A tyrosine on a loop, flanked in sequence by acidic residues, marked the binding site on the DUF6894 domain-containing protein of Sphingomonas sp. Leaf357. The site also took in neighbouring strand residues and one face of a helix. The binder was an antibody Fv.

Target sequence: MPRYFFNIHNDTLTQDYEGREFASLDAAREYAISETRILAAESVRELGHLILDHRIDILTTGHERVATIRFGDVIKIKPHEIGRKS

Starting design: VH: EVQLVESGGGLVQPGGSLRLSCAASEFAVFMYQMSWVRQAPGKGLEWVSVIQILGRIYYADSVKGRFTISRDNSKNTLYLQMNSLRAEDTGVYYCARDYNNSLKYWGQGTLVTVSS VL: DIQMTQSPSSLSASVGDRVTITCQASQDIYNYLNWYQQKPGKAPKLLIFDASKLDTGVPSRFSASGSGTDFTFTISSLQPEDIATYYCHQFFNHPMTFGQGTRLEIK

Structure prediction before any mutation:
Amino acid sequence: MPRYFFNIHNDTLTQDYEGREFASLDAAREYAISETRILAAESVRELGHLILDHRIDILTTGHERVATIRFGDVIKIKPHEIGRKS
Amino acid sequence: EVQLVESGGGLVQPGGSLRLSCAASEFAVFMYQMSWVRQAPGKGLEWVSVIQILGRIYYADSVKGRFTISRDNSKNTLYLQMNSLRAEDTGVYYCARDYNNSLKYWGQGTLVTVSS
Amino acid sequence: DIQMTQSPSSLSASVGDRVTITCQASQDIYNYLNWYQQKPGKAPKLLIFDASKLDTGVPSRFSASGSGTDFTFTISSLQPEDIATYYCHQFFNHPMTFGQGTRLEIK
């Protein structure tokens, strides 16, 4: 199984030097999306704000970045829909 | 400024338990990798445990199964639950916050003494 | 686990001397190594990160180099306030590990 690395960018960079094995990039992306949502929820709950450019980068063993998942990518702010009456 | 204050150290008998706390100020503990590092009297530094931002936890082999690292984000506090304590666990316990994969911010430490 | 071996274990030098401490990793750790200074009764202090970069506020007499398995830490002109124990620390793999330390004393 391929191994992927999850570097976390907030006001610092925390590198994942051990990584984890996933069946595919899609599986690694699903994991990163889930973890990014958890961090975003904690940021709202504990800090009362989100910094939308905080992110998780997914890298390969060769240190190539193959995906980026931002707080802004996993959070949708939907306005109240006005006036659809049936 | 970043501050870390450890507490909960003390004298305990072998086989006993102790919970260390690390109160953080000026940053949120869930946003950083947080570690415990200990130092026996007159000895070198030994990394004990880390809780990573995404919640992965690692332990030194010498403490696996006996120590549990955790964090309470609402109290902005890191914990180390130490069970089945042994004489060789005696030392000063520091909490440390990561900065670019470096243990940059350290508390003053809390002394744990395990003896009869 | 990655073992970090420091040399020497202790060292006496005179003020103004060039001091060199080495650290050897049991496997390739690239540049994922930091150097710490610890004075008696104090918490460790980060001096060098990523094998060679000085942390903010660290005097320029401190330097370090190396990659892979062999790393060197240097004080170009020893000062009295540099009396401390120095540690290398790898963060390439968990469990993270420190060298055994090098105690530096003034003659």

All structures and effects described here were predictions from a structural model, plausible but never measured. Numbering ran sequentially along each chain. Binder residues carry the prefix H: (heavy) or L: (light), and target residues carry none. Each variant was made from and compared with the best design so far, and its swaps were carried forward only where stated.

## Variant 1

H:N100D replaced a CDR-H3 asparagine that hydrogen-bonded to the backbone of L13. The variant was predicted to bind far less tightly, and no reliable pose emerged. Aspartate cannot donate a hydrogen bond as the amide can, which probably mattered against that backbone.

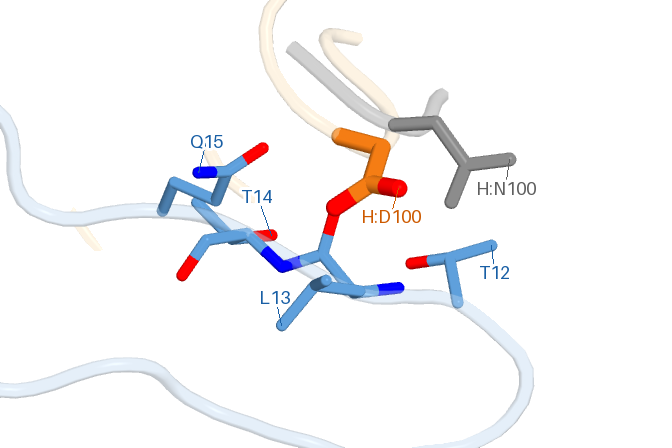
H:N100D laid onto the earlier pose near T12, L13, T14 and Q15, with the old side chain gray, the new one orange and target residues blue. In every panel, a dashed line is a polar contact in that particular model; some don't hold up in repeat predictions, and the text doesn't count them.

## Variant 2

H:I53Y/L:N93L changed an isoleucine nestled against I8, T14 and L39, and an asparagine grazing Y17 and E18. Predicted binding dropped sharply, and the binder could not be placed with confidence. Tyrosine may have been too bulky, although neither swap was tested alone.

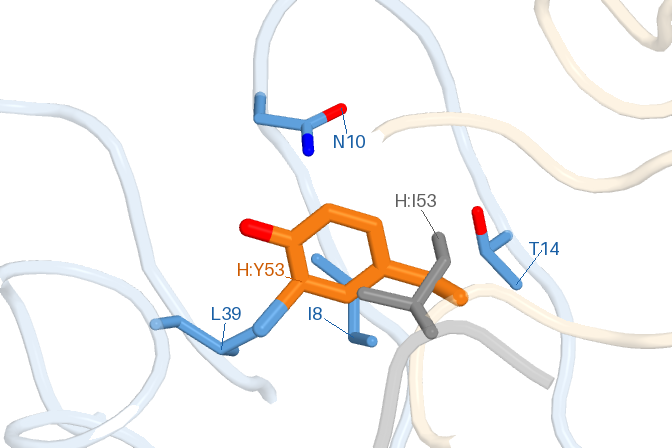
H:I53Y with I8, N10, T14 and L39.

## Variant 3

H:I53F/H:N100Q/L:F92Y altered the same isoleucine, the asparagine bonded to L13 and a phenylalanine brushing Y17. Together they greatly hindered modelled binding, leaving no dependable pose. Crowding by the ring at H:53 or overreach by the longer amide could have contributed.

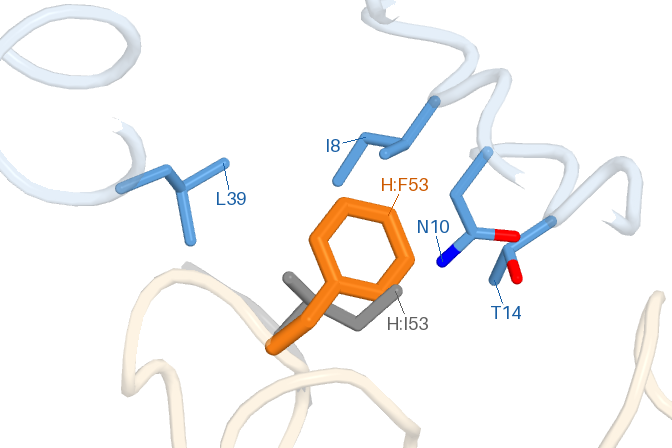
H:I53F laid onto the earlier pose, with I8, N10, T14 and L39.

## Variant 4

L:Y32W/L:H94L replaced a tyrosine that scarcely reached target residue H63 and a histidine hydrogen-bonded to Y17 and E18. Predicted affinity stayed near baseline. L:W32 lay against Q15 and L:L94 against Y17. The pose shifted, bringing H:M31 onto the helix but breaking hydrogen bonds to N10 and D11, so new packing may have offset lost polar contacts.

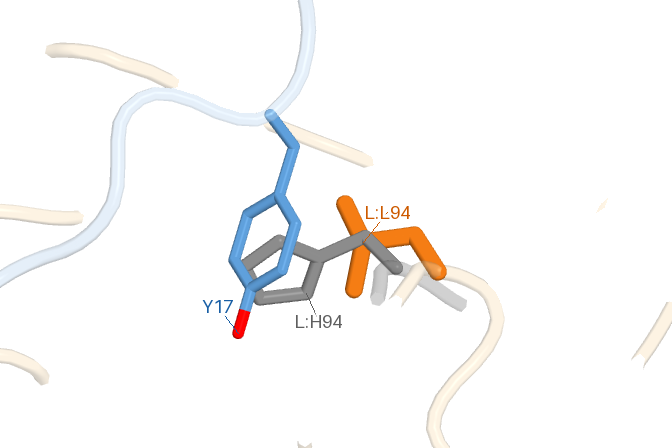
H:L94's light-chain counterpart position is shown as L:H94L beside Y17, with the old binder laid onto the new pose.

## Variant 5

H:Y32M/H:I53L changed the tyrosine hydrogen-bonded to D11 and the isoleucine on I8, T14 and L39. This variant was predicted to bind less tightly. H:M32 made no lasting contact, H:L53 kept only I8 and L39, and a shift in pose broke the bond from H:Y58 to E18. These losses apparently outweighed new packing by H:M31 and H:Q52.

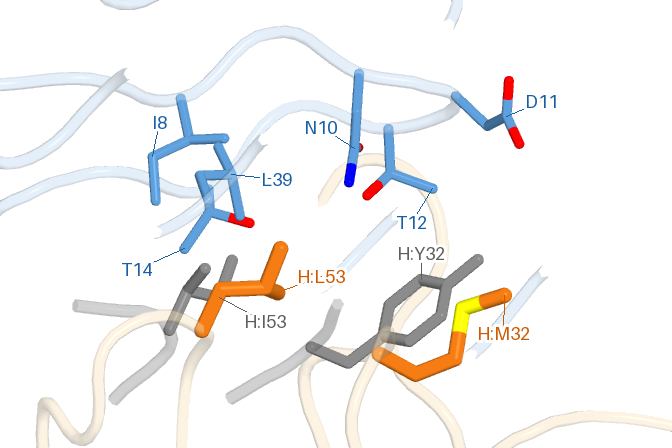
H:Y32M/H:I53L with I8, N10, D11, T12, T14 and L39.

## Variant 6

H:R56G/L:N93S removed an arginine that bonded to the G19 backbone and lay against R20, and shortened the asparagine near Y17 and E18. Computed binding stayed about level. Neither new residue held a steady contact. Relief of repulsion from R20 may have paid for the lost bond.

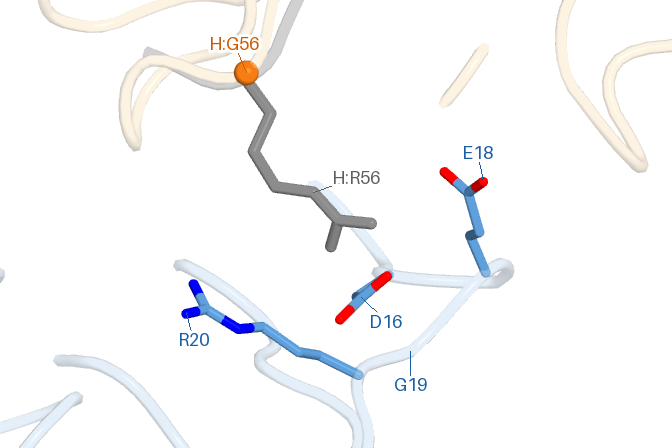
H:R56G with D16, E18, G19 and R20.

## Variant 7

H:I53L/H:Y58W/H:R97N changed the isoleucine on I8, T14 and L39, the tyrosine bonded to E18, and an arginine grazing T12. The combination severely hindered predicted binding and gave no trustworthy pose. The cause could not be assigned, although H:I53L had also featured in variant 5.

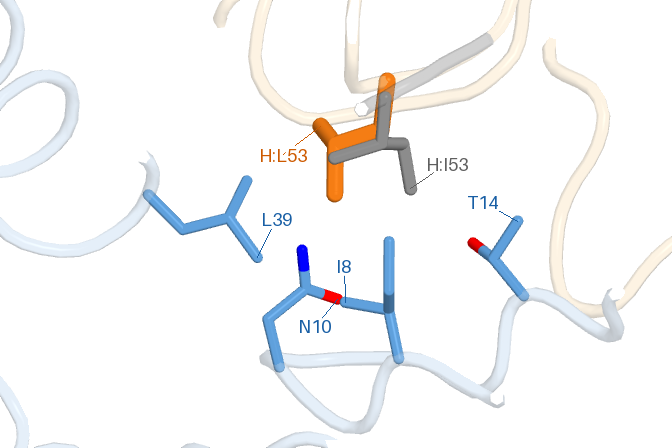
H:I53L with I8, N10, T14 and L39.

## Variant 8

H:Q33N shortened a glutamine in marginal contact with T14. It lowered predicted affinity greatly, and the pose became uncertain. So faint a contact did not explain so large a loss.

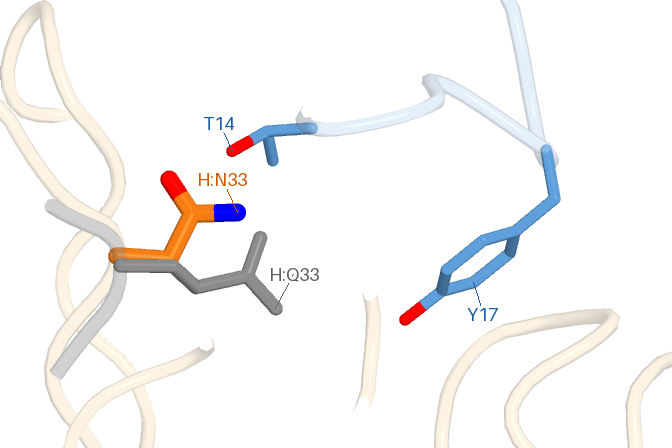
H:Q33N laid onto the earlier pose, with T14 and Y17.

## Variant 9

H:F30L replaced a ring lying across helix residues E42, S43, E46 and L47. The variant was predicted to bind far less tightly, with no reliable placement. Leucine presumably could not cover the helix as the broad, flat ring had.

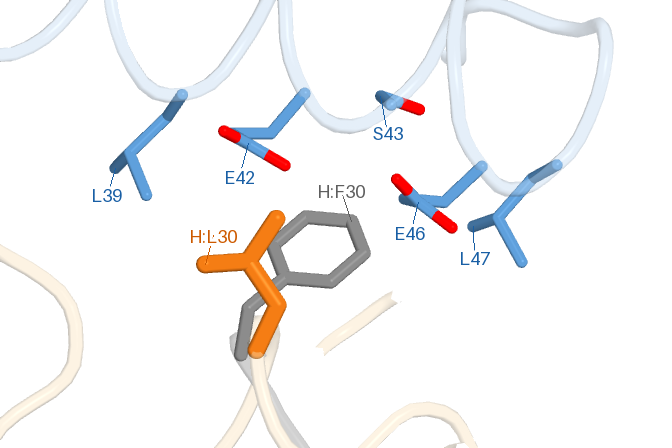
H:F30L laid onto the earlier pose, with L39, E42, S43, E46 and L47.

## Variant 10

L:Y32H/L:F92L exchanged two aromatics that only skimmed target residues H63 and Y17, respectively. Predicted binding rose, and both swaps were carried forward. Both new side chains packed against Y17, suggesting that smaller residues fitted more closely around its ring.

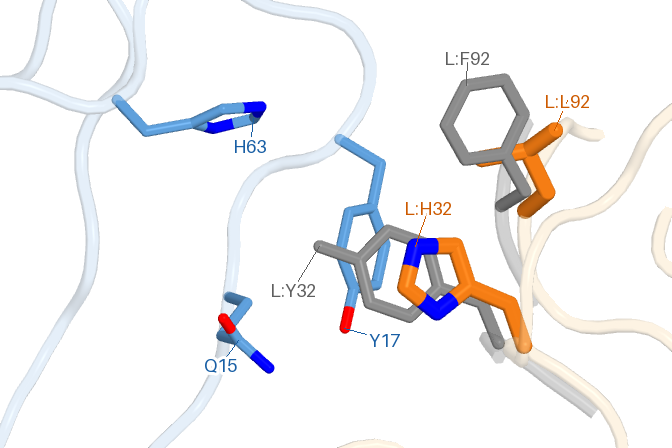
L:Y32H/L:F92L with target residues Q15, Y17 and H63.

## Variant 11

H:F30R/H:L54K/L:F91M replaced the ring on the helix, a leucine contacting I8, E35, L39 and I56, and a phenylalanine on Y17. The swaps strongly hindered modelled binding, and no pose was convincing. Placing charges at two hydrophobic contacts was a likely cause.

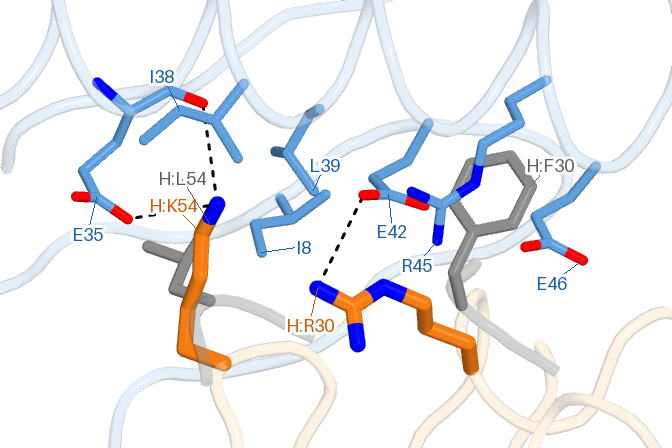
H:F30R/H:L54K with I8, E35, I38, L39, E42, R45 and E46.

## Variant 12

L:L92R replaced the newly adopted leucine on Y17. It kept predicted affinity near baseline. Arginine only grazed Y17, implying that close packing from this position was dispensable.

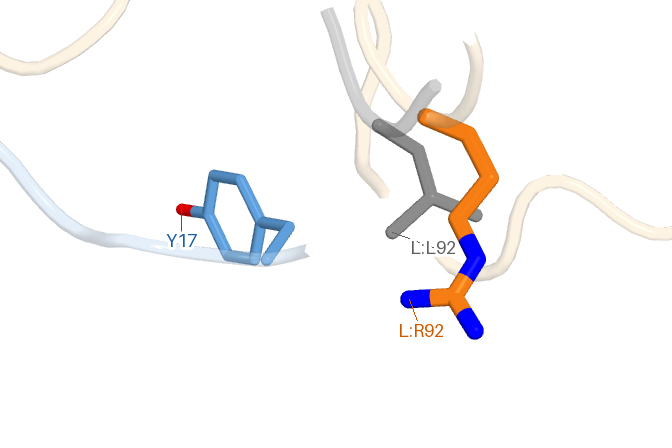
L:L92R with Y17.

## Variant 13

H:Y58M/H:Y99R removed one tyrosine bonded to E18 and another resting on T12. The variant was expected to bind less tightly. Methionine hardly reached E18, arginine found no steady partner, and hydrogen bonds to D11 and L13 disappeared. A looser hold along the target loop probably explained the decline.

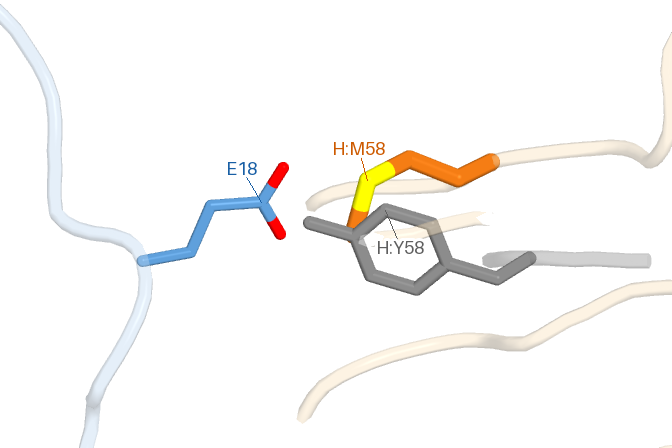
H:Y58M with E18.

## Variant 14

H:Y58V/L:N93T changed the tyrosine bonded to E18 and an asparagine brushing the same glutamate. Predicted binding dropped steeply. L:T93 remained peripheral, H:V58 lost contact, and H:N100 lost its bond to L13. Valine was probably too short, and a new salt bridge from H:R56 to E18 did not compensate.

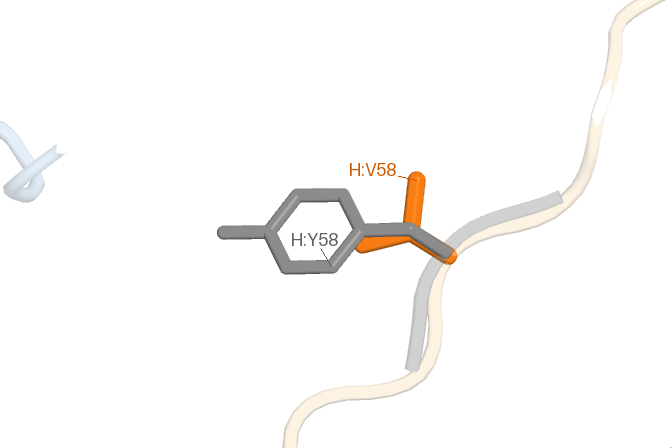
H:Y58V with the old binder laid onto the new pose and no target residue near enough to draw.

## Variant 15

L:F91H replaced a phenylalanine packed against Y17. The swap helped predicted binding and was carried forward. Histidine packed against Y17 too, so the contacts did not explain the gain, though a smaller, polar ring may have suited this polar loop.

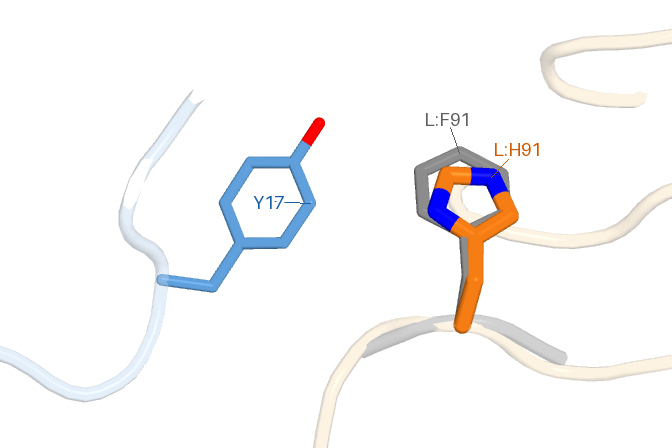
L:F91H with Y17.

## Variant 16

H:Y58F/L:N93S/L:H94N altered three neighbours of E18: a hydrogen-bonded tyrosine, a peripheral asparagine, and a histidine that both bonded to and packed against it. The swaps raised predicted affinity, and all were carried forward. H:F58 rested against E18, L:S93 stayed peripheral, and L:N94 preserved the backbone and side-chain hydrogen bonds. The ring at H:58 seemed to matter more than its hydroxyl, although no single swap could be credited.

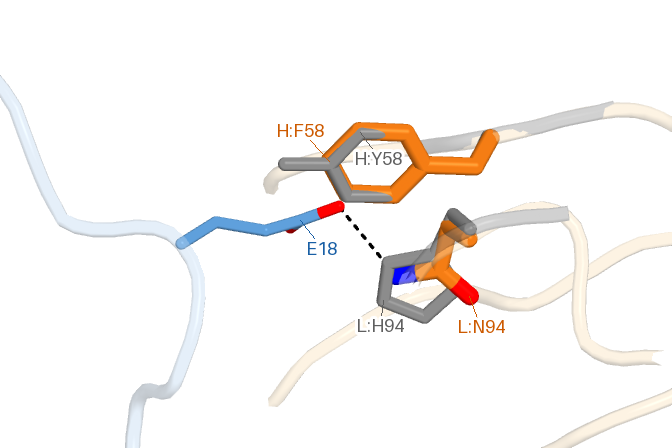
H:Y58F/L:H94N with E18.

## Variant 17

H:F30R/H:L54V/L:H32V replaced the ring on the helix, the leucine on I8, E35, L39 and I56, and a histidine that by then hydrogen-bonded to Y17. The variant was predicted to bind far less tightly. H:R30 formed a salt bridge with E35 but left S43, E46 and L47. H:V54 made only glancing contacts, and L:V32 met Y17 without a hydrogen bond. These losses probably outweighed the new charge pair.

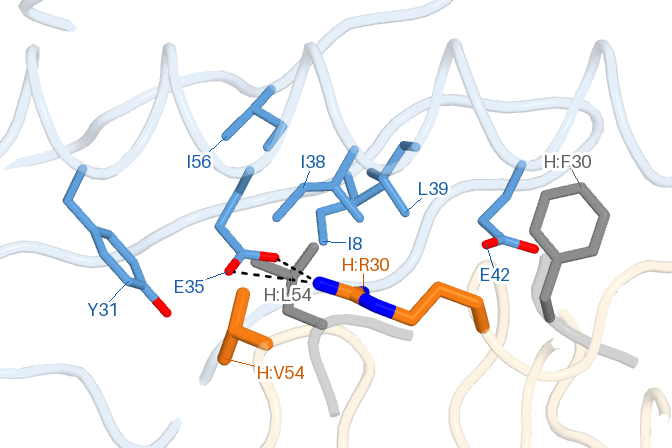
H:F30R/H:L54V with I8, Y31, E35, I38, L39, E42 and I56.

## Final design

The best design overall was variant 16, which carried H:Y58F/L:Y32H/L:F91H/L:F92L/L:N93S/L:H94N. It was predicted to bind far more tightly than the start, with a confidently modelled interface.

Final sequence: VH: EVQLVESGGGLVQPGGSLRLSCAASEFAVFMYQMSWVRQAPGKGLEWVSVIQILGRIFYADSVKGRFTISRDNSKNTLYLQMNSLRAEDTGVYYCARDYNNSLKYWGQGTLVTVSS VL: DIQMTQSPSSLSASVGDRVTITCQASQDIYNHLNWYQQKPGKAPKLLIFDASKLDTGVPSRFSASGSGTDFTFTISSLQPEDIATYYCHQHLSNPMTFGQGTRLEIK

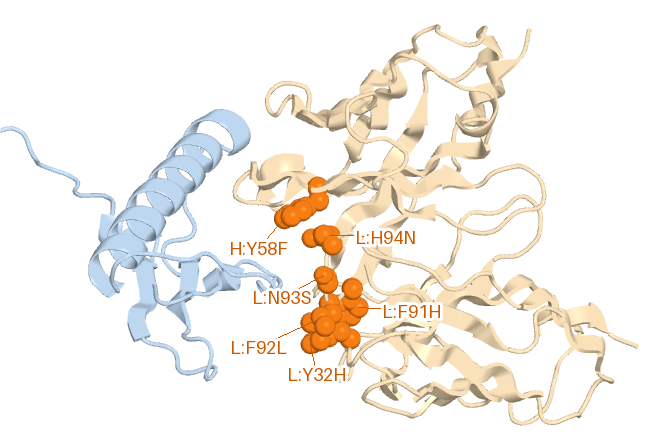
The final complex, with the target pale blue, the binder pale orange and side chains that differ from the start as orange spheres.

The predictions favored a hydrophobic heavy-chain core: an aromatic ring at H:30 across the helix, with isoleucine at H:53 and leucine at H:54 against I8 and L39. Along the loop from N10 to Q15, they favored hydrogen bonds from the H:M31 backbone, H:Y32, H:N100 and H:N101, supported by packing from H:Q33 and H:Y99. Around Y17 and E18, they favored histidines at L:32 and L:91, a hydrogen-bonding residue at L:94 and a six-membered aromatic ring at H:58. Positions H:56, L:92 and L:93 appeared more tolerant.

The clearest swaps to avoid were H:N100D, H:Q33N and H:F30L, each computed to be very costly alone. Combined swaps also argued, less directly, against bulky rings at H:53, charged or shorter residues at H:54, loss of the ring at H:58, and giving up packing for a salt bridge, however acidic the surrounding surface.